# Fitting a minibinder to a bacterial thioesterase

A phenylalanine sits at the heart of this site, on a helix among greasy side chains bordered by arginines. The target is a bacterial thioesterase (YiiD_Cterm), and the binder is a 91-residue miniprotein that meets it with two helices.

Target sequence: MSKVHTMFERIARIPLGRHVFSRFVSLRAPYFSTIRPLITELRPGSCTIVMKDRWAVRNHLKTVHAIAMCNLCELTMGMALHPGMPSHLRWIPREMRARYLKKARGTLTGRCEFDPGRLHTGDNDLLVTVSDSSGDTVMDAVITVLVSEVKSA

Starting binder: HIEFEEVEDEDGGYYIIIFRLPVKVGGKEYDITFVLRFSKKQKLTPEALEVLKDLAEFFEEMVSEDPSEEDAIFMVREFQGILRLLVRSVQ

Predicted structure:
Amino acid sequence: MSKVHTMFERIARIPLGRHVFSRFVSLRAPYFSTIRPLITELRPGSCTIVMKDRWAVRNHLKTVHAIAMCNLCELTMGMALHPGMPSHLRWIPREMRARYLKKARGTLTGRCEFDPGRLHTGDNDLLVTVSDSSGDTVMDAVITVLVSEVKSA
Amino acid sequence: HIEFEEVEDEDGGYYIIIFRLPVKVGGKEYDITFVLRFSKKQKLTPEALEVLKDLAEFFEEMVSEDPSEEDAIFMVREFQGILRLLVRSVQ
Repeated sequence: MSKVHTMFERIARIPLGRHVFSRFVSLRAPYFSTIRPLITELRPGSCTIVMKDRWAVRNHLKTVHAIAMCNLCELTMGMALHPGMPSHLRWIPREMRARYLKKARGTLTGRCEFDPGRLHTGDNDLLVTVSDSSGDTVMDAVITVLVSEVKSA
Repeated sequence: HIEFEEVEDEDGGYYIIIFRLPVKVGGKEYDITFVLRFSKKQKLTPEALEVLKDLAEFFEEMVSEDPSEEDAIFMVREFQGILRLLVRSVQ
């Protein structure tokens, strides 16, 4: 279990602890803070993040902006993947293929889940789904990540 | 870099937690000190203290990369806000 996963487990026992953790994660990658993410579940290969439908994340049609949802997808995938990545491996995103399936209103939930044991060097495709409060999928995205070995001298 | 002090007073006392973090900004060295005060009436559990240590360690790693002055100010202000939220969360 990585230090990040251990920290999440500890802090989640404190009232508002998930909010503290999520704000700290946003500090390390400040652009993600624009959606004010709340990480509600975090394990190796698994992450759930909630975002509220705030005025600042809406498009001119008064639905949640497609780019805000892409932000949610990348953060959810990154948190599902990065904290459990073995120290001899690194990753970079190569592609996001997004489908916008339903107009997004209200609180949205991003979910990424995969078997960490199936990660391999090379391209790995990871699925993120975004659902609304009704449980309907409003967006999904396949993010291709390139996993490679950290070369040492 | 975390120091812990107890102070007694008429209302049961309080804990002071002091973070001293050396930071290098633009090639210049600074010491940043965060001071947190918890009433002994709060539920400052061992778990909360471990969270505080974890946050301090990750923040120290983040600022070790010699950020620009503007970035360092942002990082420090945000971390102070995170610490204040943590203090409120243990009440």

Every structure here is computed, as is every verdict on whether a swap helps, harms or preserves binding; nothing is measured. Each mutant is built on and compared with the reference, the best design so far. Swapped residues always belong to the binder, and target residues are marked as such.

## Aspartate in place of Glu57, asparagine in place of Ser89

Problem: Glu57 forms a salt bridge with target Lys3, and Ser89 grazes the target's Ile14–Leu16 loop. What do these swaps do?

Solution: The mutant ranks lower and is dropped. Asn89 rests against target Leu16, but Asp57 has no lasting contact, perhaps being too short to reach the lysine.

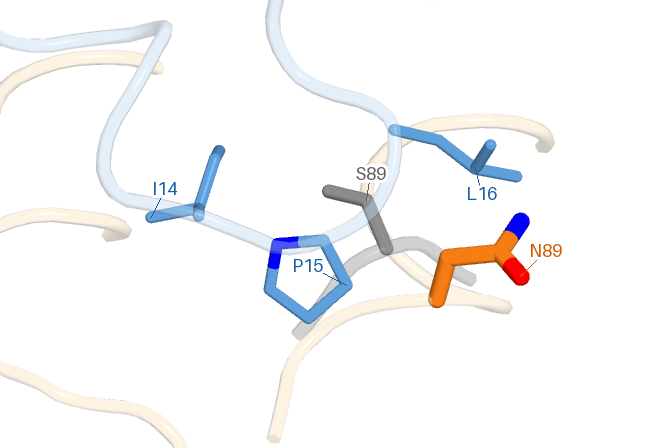
Asparagine in place of Ser89 beside target Ile14, Pro15 and Leu16, with the old side chain gray, the new one orange and the target blue. Each close-up shows one of several predicted models, with close polar atoms joined by dashes; some don't hold up in repeat predictions, and the text doesn't count them.

## Glutamate in place of Asp11, alanine in place of Val23

Problem: Neither Asp11, in a loop, nor Val23, in a strand, keeps contact with the target. Do they matter?

Solution: The mutant ranks higher and becomes the reference. The new residues also stay off the target, so contacts do not explain the gain.

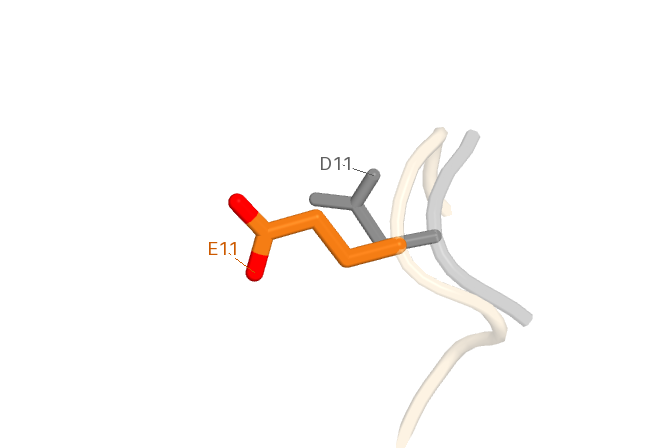
Glutamate in place of Asp11, with the old binder overlaid on the new pose and no target residue near enough to draw.

## Leucine in place of Phe58, alanine in place of Ile82, glutamine in place of Leu85

Problem: Phe58 touches target Met7 and Phe24, Ile82 lies against target Arg23, Phe24 and Leu27, and Leu85 meets target His19 and Val20. How do smaller or more polar residues fare?

Solution: The mutant ranks far lower and is discarded. The model cannot place it reliably, probably because too much hydrophobic surface disappears at once.

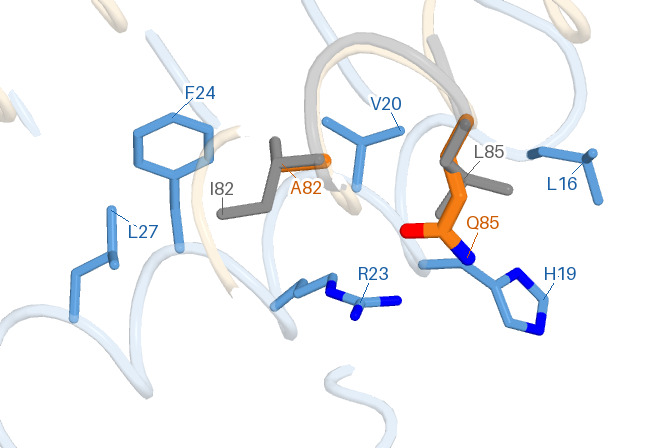
Alanine in place of Ile82 and glutamine in place of Leu85, near target His19, Val20, Arg23, Phe24 and Leu27.

## Asparagine in place of Glu47, leucine in place of Phe58, phenylalanine in place of Met75

Problem: Glu47 pairs with target Arg13, Phe58 covers target Met7 and Phe24, and Met75 skims target Leu27. What follows?

Solution: The ranking holds about level, and the reference stays. Asn47 trades the salt bridge for a hydrogen bond to target Arg10's backbone, while Phe75 still only skims. Leu58 keeps both partners, suggesting that the previous collapse owes more to positions 82 and 85.

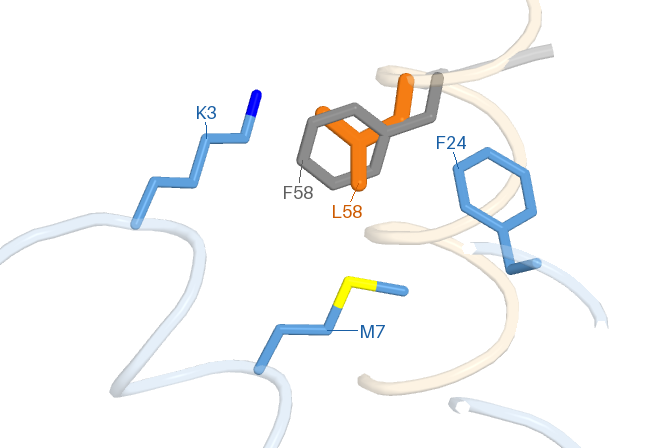
Leucine in place of Phe58, near target Lys3, Met7 and Phe24.

## Methionine in place of Leu55, tyrosine in place of Phe74

Problem: Leu55 contacts target Met7 and Phe24, and Phe74 rests on target Pro30. Do conservative swaps register?

Solution: The modelled interface improves, and both are kept. Each retains its partners, while binder Val51 loses target Ile14. Methionine's flexibility or tyrosine's hydroxyl may help, but the contacts show no clear cause.

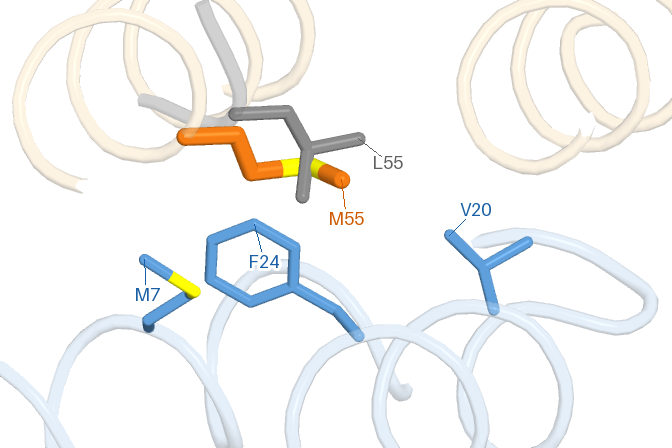
Methionine in place of Leu55, near target Met7, Val20 and Phe24.

## Histidine in place of Glu47, serine in place of Phe79

Problem: Glu47 bridges to target Arg13, and Phe79 lies against target Phe24 and Leu27. How does this pair rank?

Solution: It falls far below the reference and is dropped. His47 touches target Arg10 and Arg13 without a salt bridge, and Ser79 scarcely reaches target Leu27. Since the Asn47 mutant tolerates losing that bridge, the missing aromatic ring is the likelier cause.

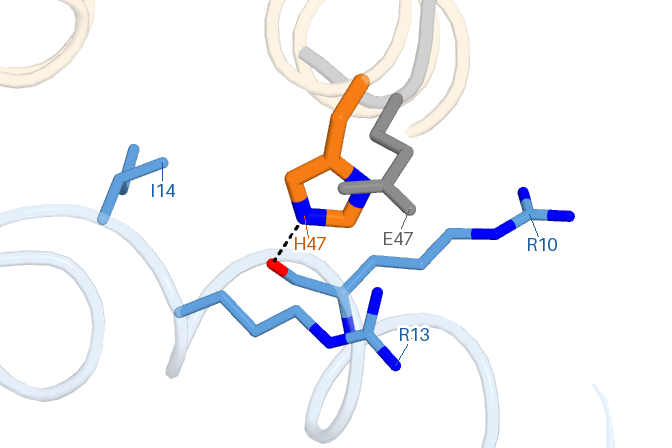
Histidine in place of Glu47, near target Arg10, Arg13 and Ile14.

## Tryptophan in place of Val51, glutamine in place of Glu78, phenylalanine in place of Leu85

Problem: Val51 touches target Ile11, Glu78 pairs with target Arg23 and touches target Leu27, and Leu85 meets target Val20. What do two rings and an amide bring?

Solution: The modelled interface deteriorates, so the reference stands. The binder sits differently, with Trp51 on target Ile14 and Pro15 and Phe85 on target Leu16. Gln78 touches target Phe24 and holds target Arg23 by a hydrogen bond. Added bulk may displace the helices, and the lost charge may also cost.

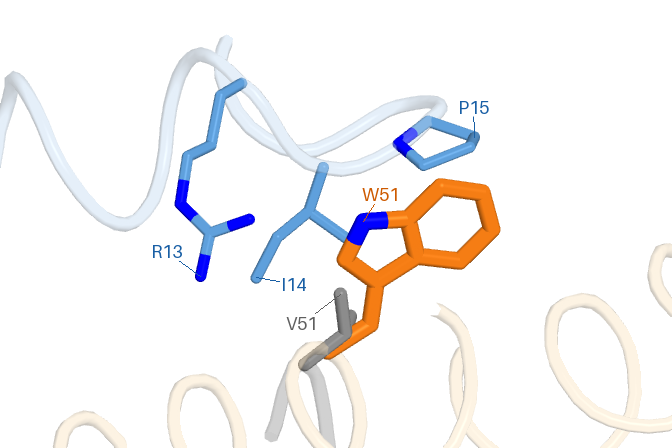
Tryptophan in place of Val51, near target Arg13, Ile14 and Pro15, with the old binder overlaid on the new pose.

## Asparagine in place of Glu50, valine in place of Met75

Problem: Glu50 forms a salt bridge with target Arg10, and Met75 brushes target Leu27. What happens with shorter side chains?

Solution: This mutant ranks much lower and is set aside. Asn50 still touches the arginine but cannot balance its charge. Val75 keeps the faint contact, though its branching may also strain the binder's helix.

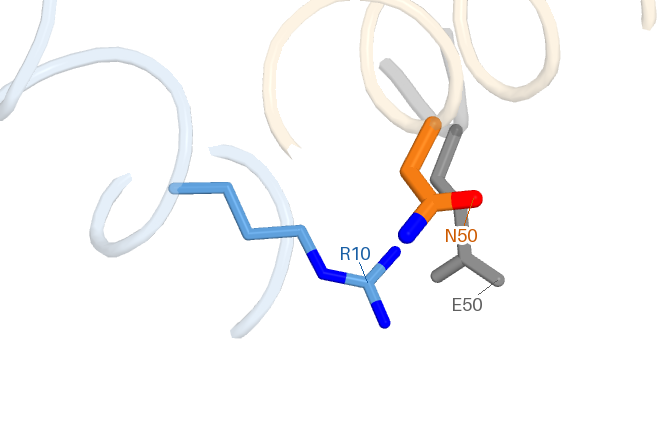
Asparagine in place of Glu50, beside target Arg10.

## Tryptophan in place of Glu50, tryptophan in place of Val90

Problem: Glu50 pairs with target Arg10, and Val90 grazes target Ile14. How do large rings do here?

Solution: The modelled interface deteriorates sharply, and neither swap is kept. Trp50 touches target Met7 and Arg10, while Trp90 finds no steady partner. The added surface apparently does not replace the salt bridge.

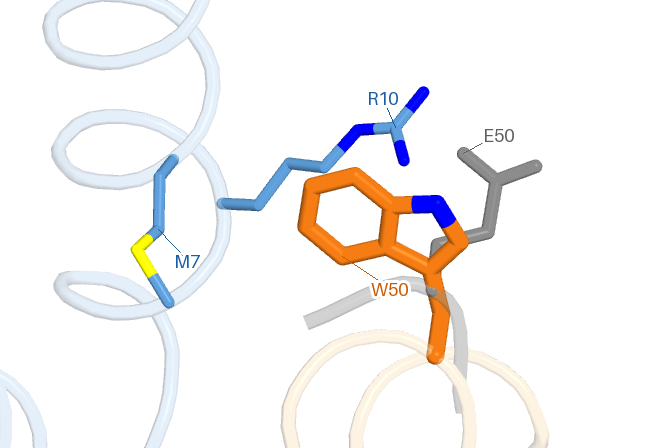
Tryptophan in place of Glu50, near target Met7 and Arg10.

## Threonine in place of Glu50, arginine in place of Glu78, leucine in place of Phe79

Problem: Glu50 and Glu78 pair with target Arg10 and Arg23 respectively, and Phe79 spans target Phe24 and Leu27. Where does this combination land?

Solution: It ranks lower and is dropped. Both salt bridges vanish, Arg78 brings positive charge near a target arginine, and Leu79 keeps only target Phe24. Any of these could contribute.

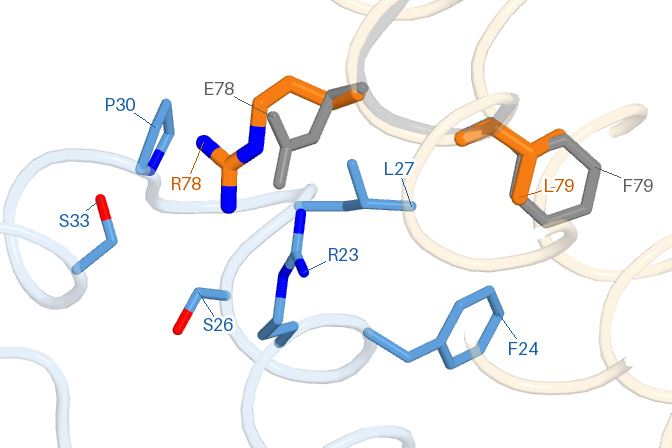
Arginine in place of Glu78 and leucine in place of Phe79, near target Arg23, Phe24 and Leu27.

## Isoleucine in place of Phe59, isoleucine in place of Leu85

Problem: Phe59 leans on target Leu27, and Leu85 on target Val20. Are these hydrophobic residues interchangeable with isoleucine?

Solution: The mutant ranks far lower, leaving the reference unchanged. Ile85 adds target Arg23, but Ile59 hardly reaches target Leu27, and binder Leu86 loses target Val20. Shape and reach seem to matter alongside greasiness.

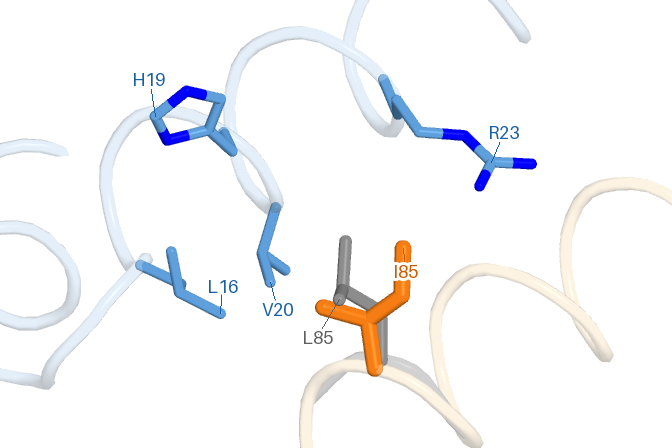
Isoleucine in place of Leu85, near target Leu16, His19, Val20 and Arg23.

## Glutamine in place of Gly81, phenylalanine in place of Ile82

Problem: Gly81 just brushes target Arg23, and Ile82 nestles among target Arg23, Phe24 and Leu27. What does more bulk do?

Solution: The modelled interface deteriorates badly, and the mutant is discarded. No trustworthy binding arrangement emerges, plausibly because the larger side chains crowd closely fitted helices.

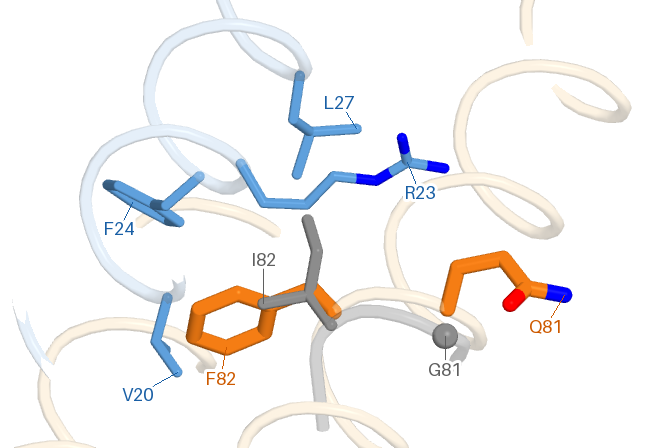
Glutamine in place of Gly81 and phenylalanine in place of Ile82, near target Val20, Arg23, Phe24 and Leu27.

## Tyrosine in place of Val51, tyrosine in place of Ser89

Problem: Val51 touches target Ile11, and Ser89 hydrogen-bonds to target Pro15's backbone. How do tyrosines compare?

Solution: They rank far lower and are not kept. Tyr51 reaches target Met7, Ile11 and Phe21, and Tyr89 meets target Leu16 and Val20. However, the hydrogen bond goes and binder Met55 loses target Met7, suggesting that the rings disturb the existing fit.

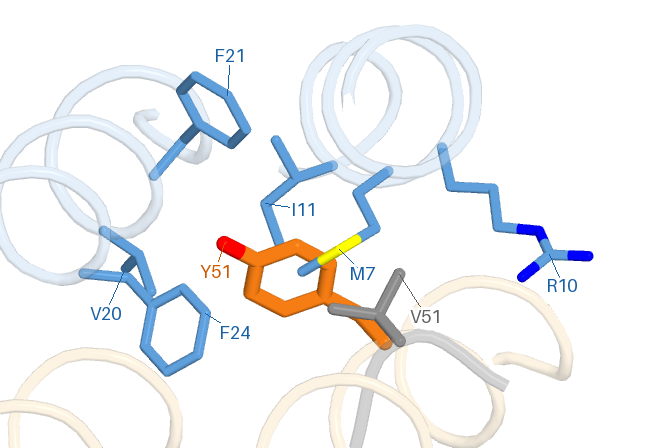
Tyrosine in place of Val51, near target Met7, Ile11, Phe21 and Phe24.

## Aspartate in place of Glu8, isoleucine in place of Val51, glutamine in place of Phe58

Problem: Glu8 has no steady target contact, Val51 touches target Ile11, and Phe58 touches target Phe24. What is the net effect?

Solution: The mutant ranks higher and becomes the reference. Ile51 adds target Arg10, Gln58 retains target Phe24, and binder Gln91 gains target Pro15, while Asp8 stays clear. Isoleucine may fill space that rings overfill, though no swap can be credited alone.

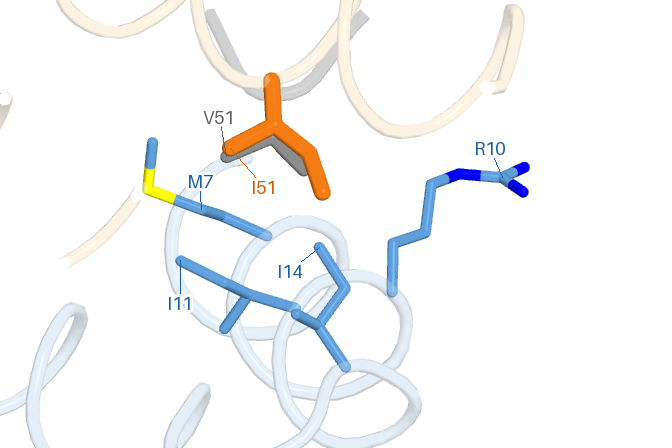
Isoleucine in place of Val51, near target Met7, Arg10, Ile11 and Ile14.

## Leucine in place of Phe19, valine in place of Ala48, leucine in place of Met55

Problem: Phe19 and Ala48 make no lasting target contact, while Met55 touches target Met7 and Phe24. What changes?

Solution: The modelled interface improves, and all three are kept. Leu19 stays off the target, Val48 grazes target Ile14, and the restored Leu55 touches only target Phe24. Binder Ile51 gains target Met7 and Met75 settles onto target Leu27, while Tyr74 leaves target Pro30. This repacking may underlie the gain.

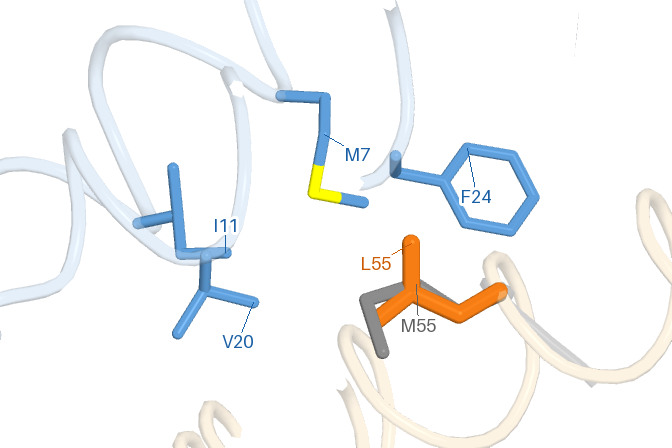
Leucine in place of Met55, near target Met7, Ile11, Val20 and Phe24.

## What the target wants

That last mutant is the best overall, ranking far above the start with a confidently predicted interface.

Final binder: HIEFEEVDDEEGGYYIIILRLPAKVGGKEYDITFVLRFSKKQKLTPEVLEILKDLAEQFEEMVSEDPSEEDAIYMVREFQGILRLLVRSVQ

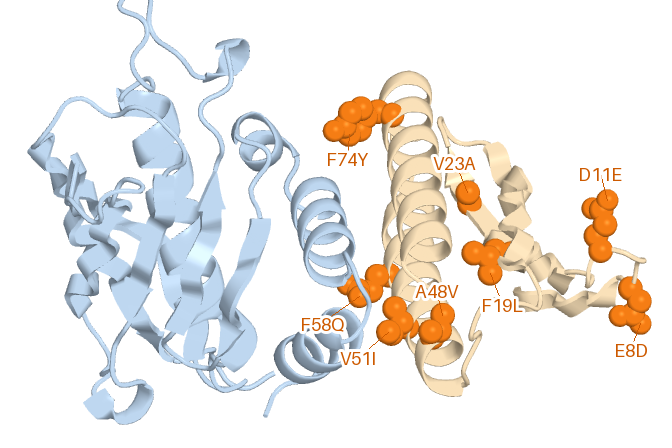
The final complex, with the target pale blue, the binder pale orange and side chains differing from the start as orange spheres.

The predictions favor a fitted hydrophobic core over target Phe24 and Leu27, built from binder Leu55, Phe59, Met62, Met75, Phe79 and Ile82. Binder Leu85 and Leu86 cover target Val20, and a medium aliphatic residue at binder position 51 suits target Met7 and Ile11.

At the rim, they favor polar partners. Binder Glu78 pairs with target Arg23, Glu47 with target Arg13, and Gln58 with target Arg28, while Ser89 bonds to the target's loop backbone. Binder Glu50 looks worth keeping, since every mutant replacing it ranks lower, although its salt bridge is not among the final contacts.

The predictions disfavor rings at binder position 51, smaller residues at 59 or 79, resizing Ile82, and removing the charge at 78. Because swaps always come in groups, each of these preferences remains an inference.